# Shaping a minibinder against an Enterobacter fimbrial protein

The target is a fimbrial protein from Enterobacter, and the binder is a 69-residue minibinder.

Target sequence: MIKWNLLNIVKNKIALAATLLLSAQFCYADECHMGIKGTEGGSSELVMTSYSNAIRWARSYGPGSSTTMRLIGTAEMDLNPWLESRCDAGTDGQYLRAKINPAYYDTTLSPTDGTVTYQTNIEGISFAVKIYSDAGGGYFQHGYDWVTIVPDNGDDRWDGKRWKAHIDIYQNDVDFKGNKNGETFLTPAASFPLGQMGLGYSTGSATDDNRPWTFTVTPSSFRIPIINTTCQTMQLDHGGTNIDLGEYMMSEFNGSPRTTSFMVQLLGCDNVWAVDFKMSTPKITGPDDDLLANVLTSNAAEGVGVRIRSVYRDENIKPASTTITYYGTDTSQGAGVGMLTFTAELVKDGKPMKAGNFKGQTTFTTTYY

Starting binder: MKDYKVYIKGYKEIKRKEYYLNLKDGKKVVVISFLFIDKEDRKIRVLLYVFIDKEGNESVGKIIIPLDD

This is the structural model for those sequences.
């Protein structure tokens, strides 16, 4: 038990006296390590073995509409190389601790009690990582140093334990802006270390000296299919392609405007979080280029145009430049029905008026994400 | 049609507007736009969709739209 260091015997009268004073204080601390003998302080990549579901976006009212993180999926992960922890016989009092790598994540939002999330290839979609065995485990946590995951436990708890990972996948209502790039798989954003986990006695500083294990991801660590974002049909509420504004007397343009309500229906939609709507209009009029102009040239009414107004935003739509984004529609829940509601209004355009026939024309364009 | 009310905790209704649409096959929808305000002048819009089938049965859908300051 006393290790005599030896060949420093010329110096060893002081060292021998110090050794005799310290001989009752020499000890081997029983230890547990992440990794079998000879592998301690190693590294594993997470590798998916299964996932709960293909990804569907949760409904929200747009970016920044709440601070909620919504669970949208999970996956089970093996470690490569595999990881088994080992203990000296009779070892107790070993704490499991984790330390994050803040270069890649430390978001200000947390799904539970200081749990960190890491970036995927889609802004606003992130994942929490749990490292666990049959003896216990936990999630990587916020912290500037080692954080205790499993406190004090005796009786060789960690000996011979095989480790796995689990991820929870979250949609962050603050940052999510839809699947703008049309990604077909959800993956980690890049190759990076998640952090380390280690075993050690009751103080956090002992974990650094006990060869902690590093956990990593790559874009291949998981690839979870994303349900395709589609709508099958865009149609008017009454069918056809025409909205009848009716017949007008010239005097009606001096009074309260007559309005016609209509709805653009989106049918057979799947995995739609948001809809961008815009118009493409061949002829425009009005002082601010804000009206559909008359496309007729024979017996044509003059001095009027059609104003389109979004009920959703309570605002006028410029027929060549305005994009309206619709959130929180039922279309995000599978084969729902989109209900884009508008009014049309025939109004003076600022030019001299002339009676005649009127036809405004525009093409509606929708983009789903 | 029923007198629809929408209650949002901490908000007071300040405006409503109704839009009437005739769908195919004798069905109708009424869209009711509500404007709400809280004590700090933050606003939300609620769209209530009242679907009326040809037998007169009603069903209701709702969308909440946060409005910027």
């Amino acid at each position: 038990m006393i290790k005599w260091n030896l060949l420093n015997i010329v110096k060893n009268k002081i060292a021998l006296a110090a050794t005799l004073l310290l001989s009752a204080q020499f000890c081997y601390a029983d230890e547990c390590h992440m990794g079998i003998k000879g592998t301690e302080g190693g590294s594993s990549e997470l590798v998916m073995t299964s996932y709960s579901n293909a990804i569907r976006w949760a409904r929200s009212y747009g970016p920044g509409s709440s601070t909620t993180m919504r669970l949208i999926g999970t996956a089970e992960m093996d470690l490569n190389p595999w990881l088994e922890s080992r203990c000296d016989a009779g070892t107790d009092g070993q704490y499991l601790r984790a330390k994050i790598n803040p270069a890649y994540y430390d978001t200000t939002l947390s799904p539970t009690d200081g749990t960190v999330t890491y970036q995927t290839n889609i802004e606003g979609i992130s994942f929490a990582v749990k490292i666990y065995s049959d003896a216990g485990g936990g999630y990587f946590q916020h912290g500037y140093d080692w954080v205790t995951i499993v406190p004090d436990n005796g009786d060789d708890r960690w000996d011979g334990k095989r480790w796995k990972a689990h991820i929870d996948i979250y949609q962050n209502d603050v940052d999510f802006k839809g699947n703008k790039n049309g990604e077909t798989f959800l993956t980690p954003a890049a190759s990076f270390p998640l952090g380390q986990m280690g075993l050690g006695y009751s103080t956090g500083s002992a974990t650094d000296d006990n060869r902690p294990w590093t956990f990593t991801v790559t874009p291949s660590s998981f690839r979870i299919p994303i349900i395709n974002t589609t709508c099958q049909t865009m149609q008017l509420d009454h069918g056809g392609t025409n909205i009848d504004l009716g017949e007008y007397m010239m005097s009606e343009f001096n009074g309260s405007p007559r309005t016609t309500s209509f709805m653009v229906q989106l049918l057979g939609c799947d995995n739609v979080w948001a809809v961008d709507f815009k118009m493409s209009t061949p002829k425009i009029t009005g002082p601010d280029d804000d009206l559909l102009a008359n496309v007729l040239t024979s017996n044509a009414a003059e001095g009027v145009g059609v104003r389109i107004r979004s009920v959703y935003r309570d605002e006028n739509i410029k027929p060549a430049s305005t994009t309206i984004t619709y959130y929180g529609t039922d279309t995000s829940q599978g084969a729902g029905v989109g209900m884009l509601t508008f009014t049309a209004e025939l109004v003076k355009d600022g030019k001299p008026m002339k009676a005649g026939n009127f036809k405004g024309q525009t093409t509606f364009t929708t983009t789903y994400y | 049609m029923k007198d629809y009310k929408v209650y949002i905790k901490g908000y007071k209704e300040i405006k409503r507007k109704e839009y009437y649409l005739n769908l195919k096959d004798g069905k109708k929808v009424v869209v009711i736009s509500f404007l709400f305000i809280d004590k700090e002048d933050r606003k939300i819009r609620v769209l209530l969709y009242v679907f009326i089938d040809k037998e007169g049965n009603e069903s209701v859908g709702k969308i909440i739209i946060p409005l910027d300051d």

The site spans strands and loops of the target. The strands contribute S261, F262, M263, D314, M339, T341 and T343, among others, while the loops supply Y61, D237, H238 and the stretch from V311 to R313.

All structures and effects here are computed, and none has been confirmed by experiment. Each step is compared with the baseline, meaning the best design so far.

## The H238 loop and the surface around Y312

Step 1 makes K24A in a binder loop, where the lysine rests against target H238. The substitution is predicted to be neutral and is not kept. Alanine still touches H238 and adds a backbone hydrogen bond with target D237, suggesting that the long side chain is dispensable.

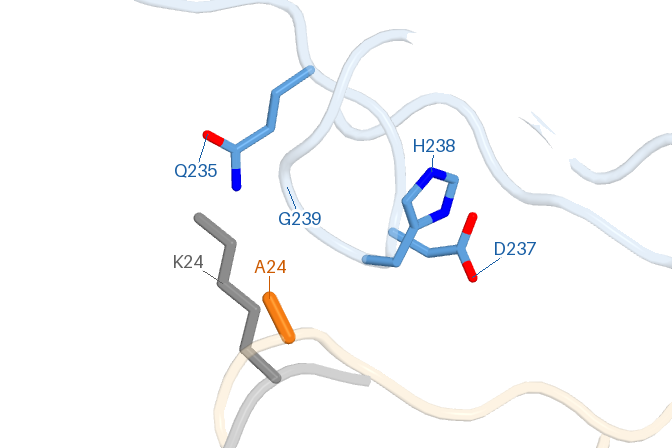
K24A is shown with the old side chain in gray, the new one in orange, and target Q235, D237, H238 and G239 in blue. Throughout, dashed lines are the polar contacts of just the one model drawn; the text goes by what most predictions agree on, which may be fewer bonds.

Step 2 combines L23K in the binder's first strand with R45L and L47V in its third. L23 touches target D237, R45 forms a salt bridge with target D314, and L47 lies against target Y312. Computed binding goes down sharply, and the baseline stands. The variant cannot be placed reliably on the target, and no one substitution can be blamed.

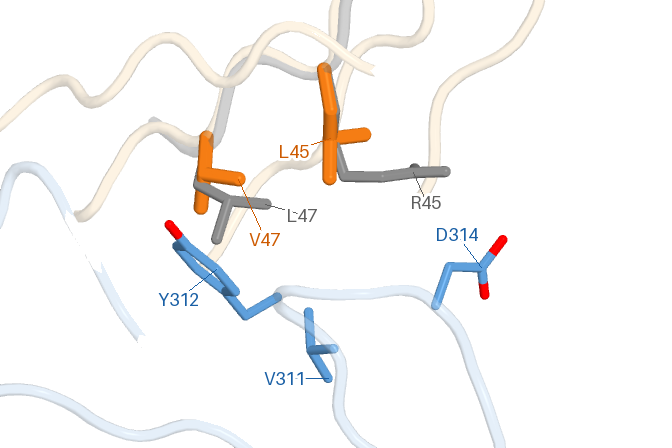
R45L and L47V are laid onto the earlier pose beside target V311, Y312 and D314.

Step 3 tries L47I alone, at the leucine that meets target Y312. The change is predicted to be deleterious and is dropped. Isoleucine also reaches Y312, so the contacts do not explain the loss. Branching closer to the backbone may fit the ring less well.

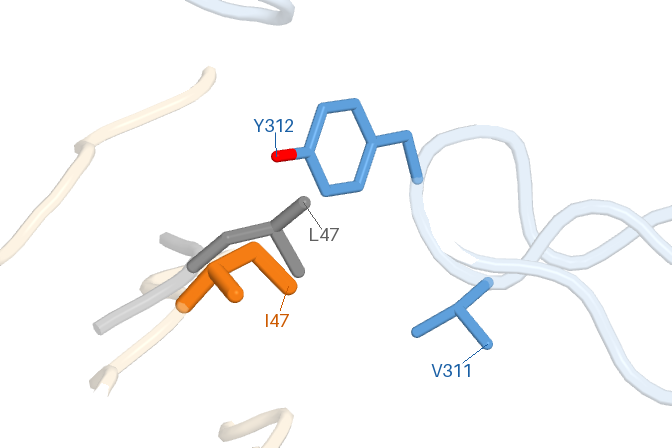
L47I appears with target V311 and Y312.

## The outer strands and the periphery

Step 4 makes D68N at a binder loop position with no lasting target contact. Computed binding is essentially unchanged, and aspartate stays. Asparagine finds no partner either, so this charge probably matters little.

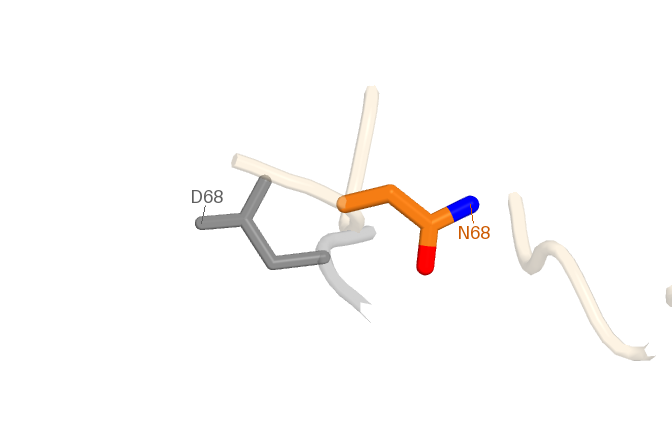
D68N is shown with no target residue near enough to draw.

Step 5 brings together L21F, K24T and I63D. L21, in the binder's first strand, lies on target S261, F262 and M263. K24 touches target H238, and I63, in the fourth strand, meets target G328. Computed binding goes up, and all three substitutions enter the baseline.

Phenylalanine keeps the leucine's partners and also reaches target D237 and T341. T24 retains the H238 contact and hydrogen-bonds to D237 backbone to backbone, while D63 only grazes the target. Binder Y49 loses its contact with target M263 and its hydrogen bond to the backbone of target M339. The ring's wider coverage is a plausible source of the gain, though this step cannot assign credit.

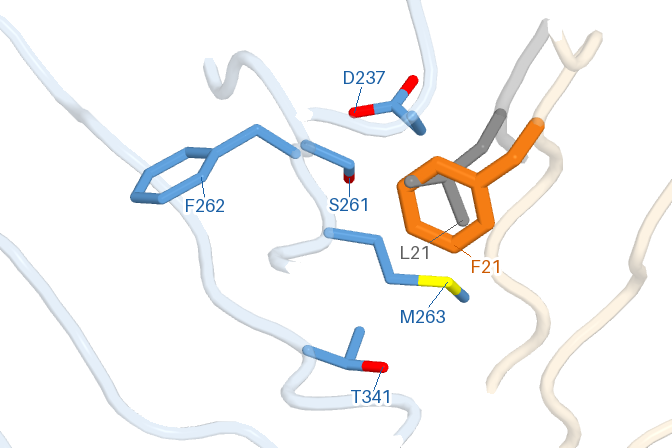
L21F is shown among target D237, S261, F262, M263 and T341.

Step 6 introduces G61K in the fourth strand, where glycine only brushes target D330. The predicted effect is neutral, so glycine remains. Lysine forms a salt bridge with D330, but the cost of ordering and desolvating it may cancel the benefit.

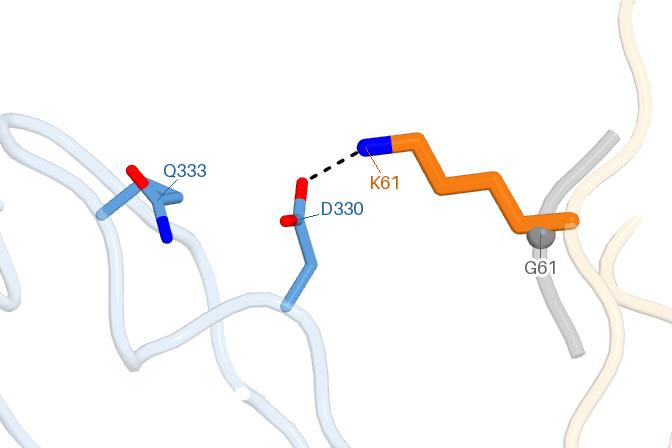
G61K appears beside target D330 and Q333.

Step 7 combines F21W, V60T and I64W. Binder F21 covers the patch around target F262. In the fourth strand, V60 has no regular partner and I64 rests on target Y61. The set is predicted to be strongly deleterious and is discarded. No dependable binding arrangement emerges. Either tryptophan might be too bulky, but neither is tested alone.

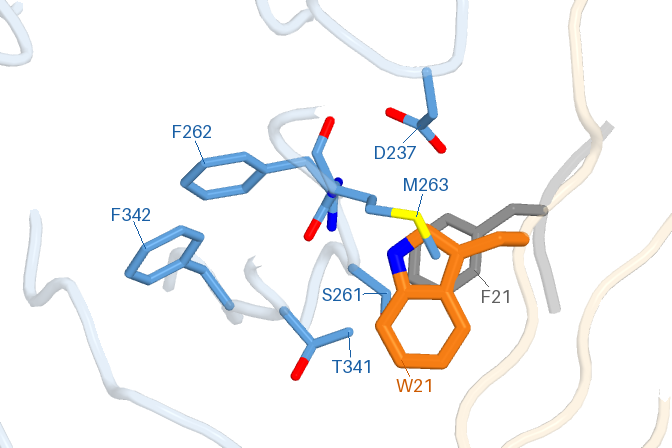
F21W is drawn with target D237, S261, F262, M263, T341 and F342.

## Around D314 and the F262 patch

Step 8 makes R45M, replacing the arginine that pairs with target D314. This is predicted to be beneficial, and M45 joins the baseline. Methionine lies against D314 without the salt bridge, and the backbone of binder P66 gains a hydrogen bond to target R313. An uncharged, flexible side chain may let the binder settle better near that positively charged target residue.

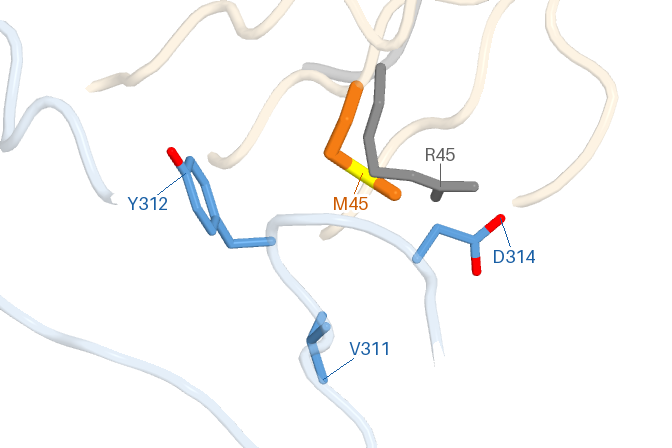
R45M is shown with target V311, Y312 and D314.

Step 9 tests F21N, where the ring spans target D237, S261, F262, M263 and T341. Computed binding falls steeply, so phenylalanine stays. Asparagine retains only D237 and M263. Binder L23 also loses D237, although binder V29 picks up M263. This single substitution shows that position 21 matters, probably because a small polar amide cannot cover the patch as a hydrophobic ring does.

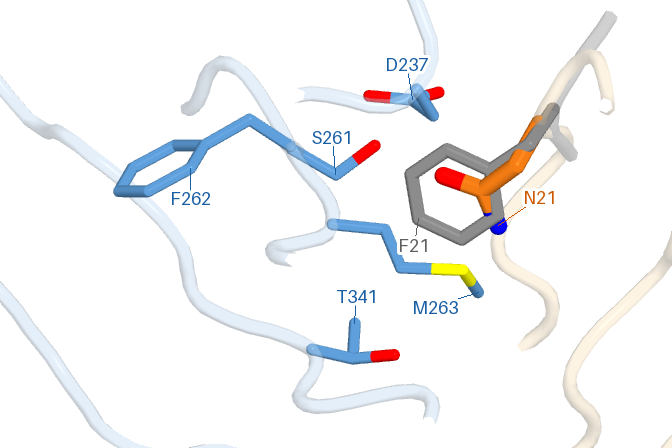
F21N appears against target D237, S261, F262, M263 and T341.

Step 10 changes the same ring with F21V and adds L35P and K62A. L35, in the binder's second strand, lightly touches target D314, while K62, in the fourth, has no stable contact. The predicted effect is severely deleterious, and none is kept.

Valine misses target M263 and T341, proline has no steady partner, and A62 skims target R59. Binder K15 loses a salt bridge with D314, while binder D69 gains one with target R313 and V29 reaches M263. Both reduced coverage at position 21 and a strand distorted by proline could contribute.

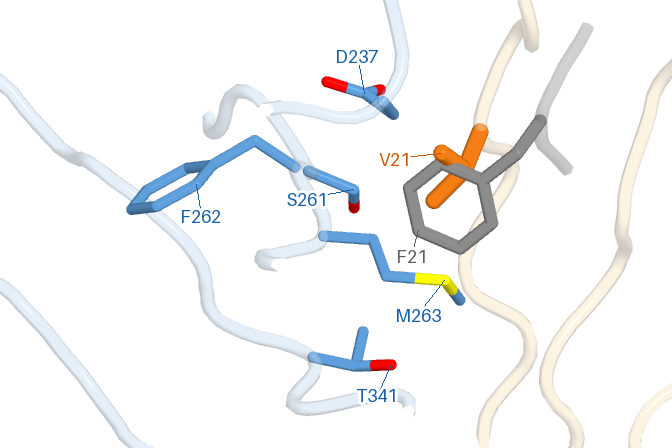
F21V is shown with target D237, S261, F262, M263 and T341.

## Target loops and the strands that face them

Step 11 combines L23N, T24N and D63F. L23 and T24 engage the target's D237 and H238 loop, while D63 now grazes target G328 and T329. Computed binding goes far down, leaving the baseline in place.

N23 hydrogen-bonds to target Q265 instead, and N24 loses the backbone bond to D237. F63 settles on target R59 and G328, and binder Y49 regains its bond to target M339. These additions may fail to repay a looser hold on the loop, though the effects cannot be separated.

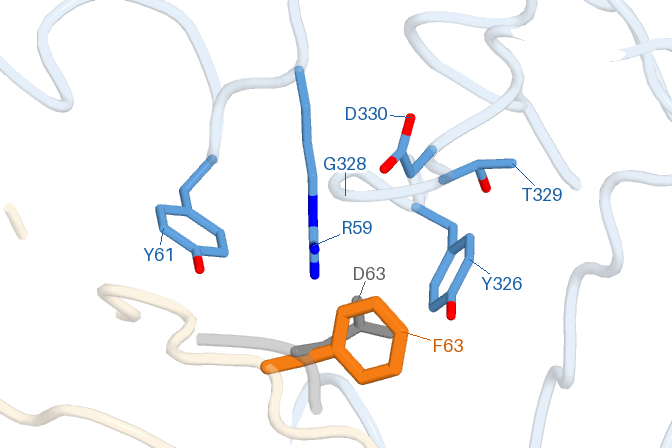
D63F appears with target R59, Y61, Y326, G328, T329 and D330.

Step 12 makes L35S, at the leucine with only a glancing contact to target D314. It is predicted to be highly deleterious and is set aside. The complex no longer has a reliable modelled arrangement. So faint a contact does not explain this, but leucine may support the binder's own fold in a way that serine and proline cannot.

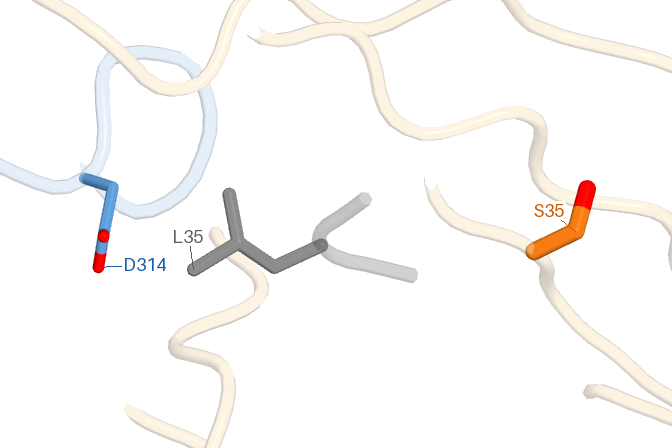
L35S is laid onto the earlier pose near target D314.

Step 13 tries K9Y, S33K and M45R. Binder K9 sits in a loop without a steady partner, S33 in the second strand brushes target V311, and M45 touches target D314. Computed binding drops markedly, and the baseline holds.

Y9 remains unengaged, K33 forms a salt bridge with D314, and R45 touches D314 while bonding to the backbone of target R313. Binder V29 gains target M263, but the K15 salt bridge and the backbone bonds of binder T24 and P66 disappear. The added positive charges may compete with K15. That would agree with step 8, without proving arginine responsible here.

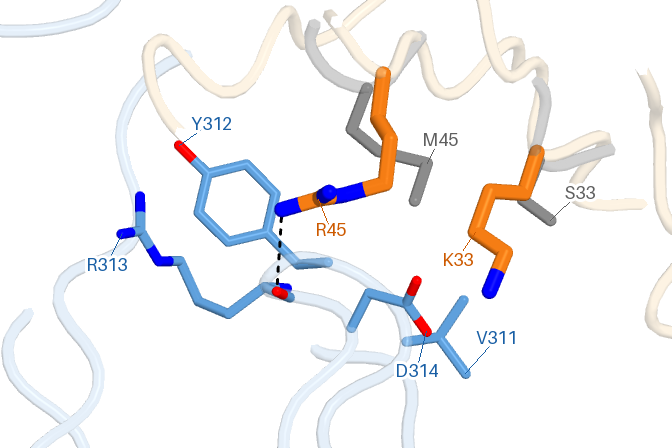
M45R and S33K are shown with target V311, Y312, R313 and D314.

Step 14 makes D63P, where aspartate lightly meets target G328 and T329. The prediction is strongly deleterious, so aspartate is retained. Proline has no lasting contact, and the binder shifts. V29, M45 and P66 find new packing, but the K15 salt bridge, the P66 hydrogen bond and the contact of binder I65 with target Y312 are lost. Lacking a backbone NH, proline probably distorts the fourth strand.

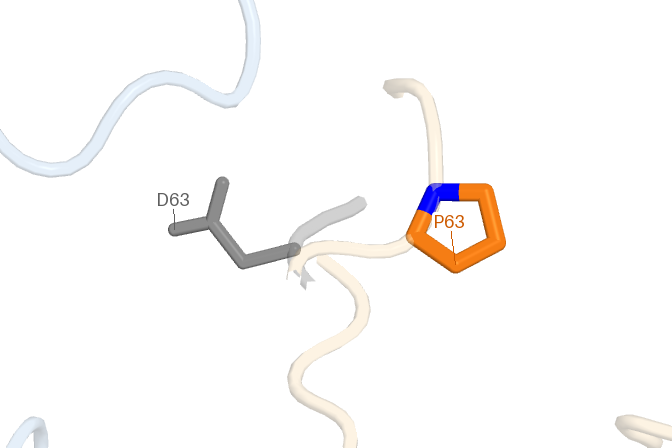
D63P is shown with the old binder laid onto the new pose and no target residue close enough to draw.

Step 15 tests T24G, at the threonine that touches target H238 and bonds to the backbone of target D237. Computed binding goes down, and threonine stays. Glycine holds neither contact. Since alanine makes both in step 1, the likely problem is a loop left too flexible, with no side chain to meet H238.

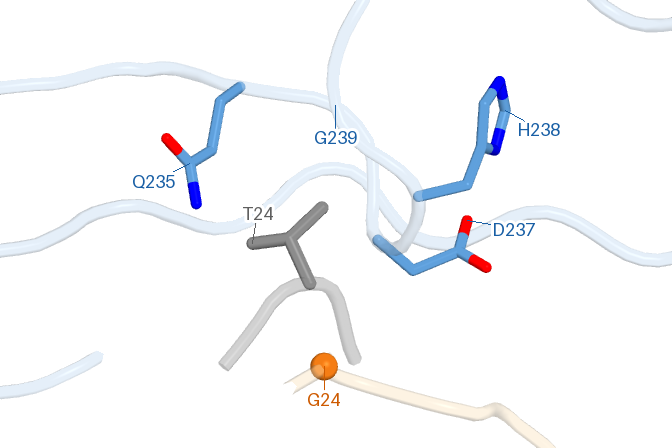
T24G appears beside target Q235, D237, H238 and G239.

Step 16 makes I65F in the fourth strand, where isoleucine rests against target Y312. The substitution is predicted to be deleterious and is not adopted. Phenylalanine keeps Y312 and adds target Y326, so the contacts alone do not account for the decline. The larger ring may fit awkwardly.

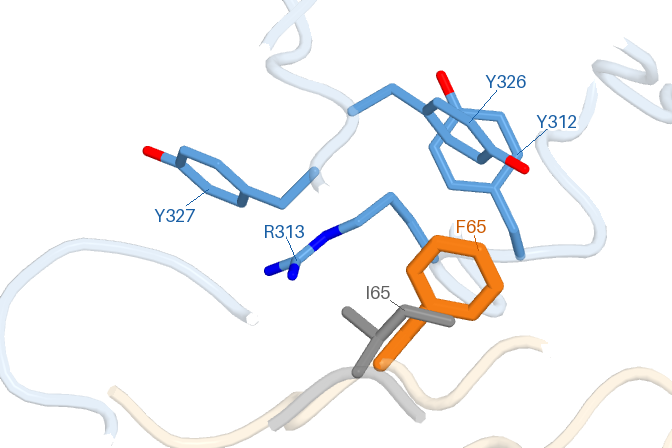
I65F is drawn with target Y312, R313, Y326 and Y327.

## The whole interface

The best design is the baseline from step 8, carrying L21F, K24T, R45M and I63D. Its predicted binding is far better than that of the starting binder, and its interface is modelled with confidence.

Final binder: MKDYKVYIKGYKEIKRKEYYFNLTDGKKVVVISFLFIDKEDRKIMVLLYVFIDKEGNESVGKDIIPLDD

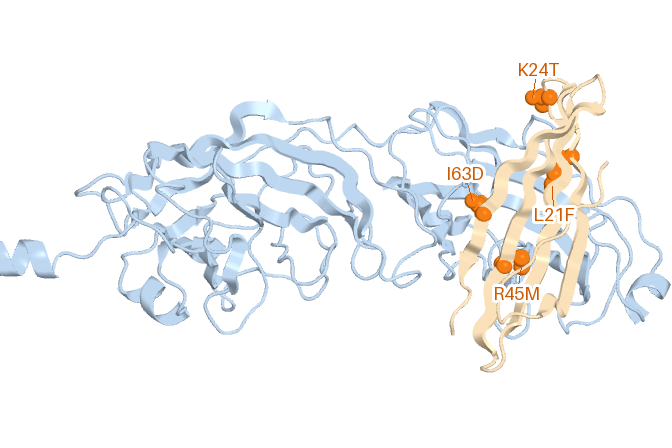
The final complex shows the target in pale blue, the binder in pale orange, and side chains that differ from the start as orange spheres.

The predictions favor phenylalanine at binder position 21, spread over target S261 to M263 and reaching D237 and T341. Beside it, they favor keeping L23 and a residue such as threonine at 24 to hold the target's H238 loop. Near target Y312 and D314, they prefer methionine to arginine at 45, leucine to isoleucine at 47, and isoleucine to phenylalanine at 65, with leucine retained at 35.

Other contacts complete the modelled interface, though none is probed by its own single substitution. Binder V29, Y49 and F51 gather on target M339, Y19 covers target V311, T341 and T343, and I64 meets target Y61. Binder K15 pairs with target D314, while P66 and L67 engage target R313.

The predictions disfavor a small polar residue at 21 or 35, glycine at 24, and proline at strand position 63. An extra salt bridge brings no predicted gain in these steps. What the predictions favor is well-fitted, largely hydrophobic packing presented by intact strands.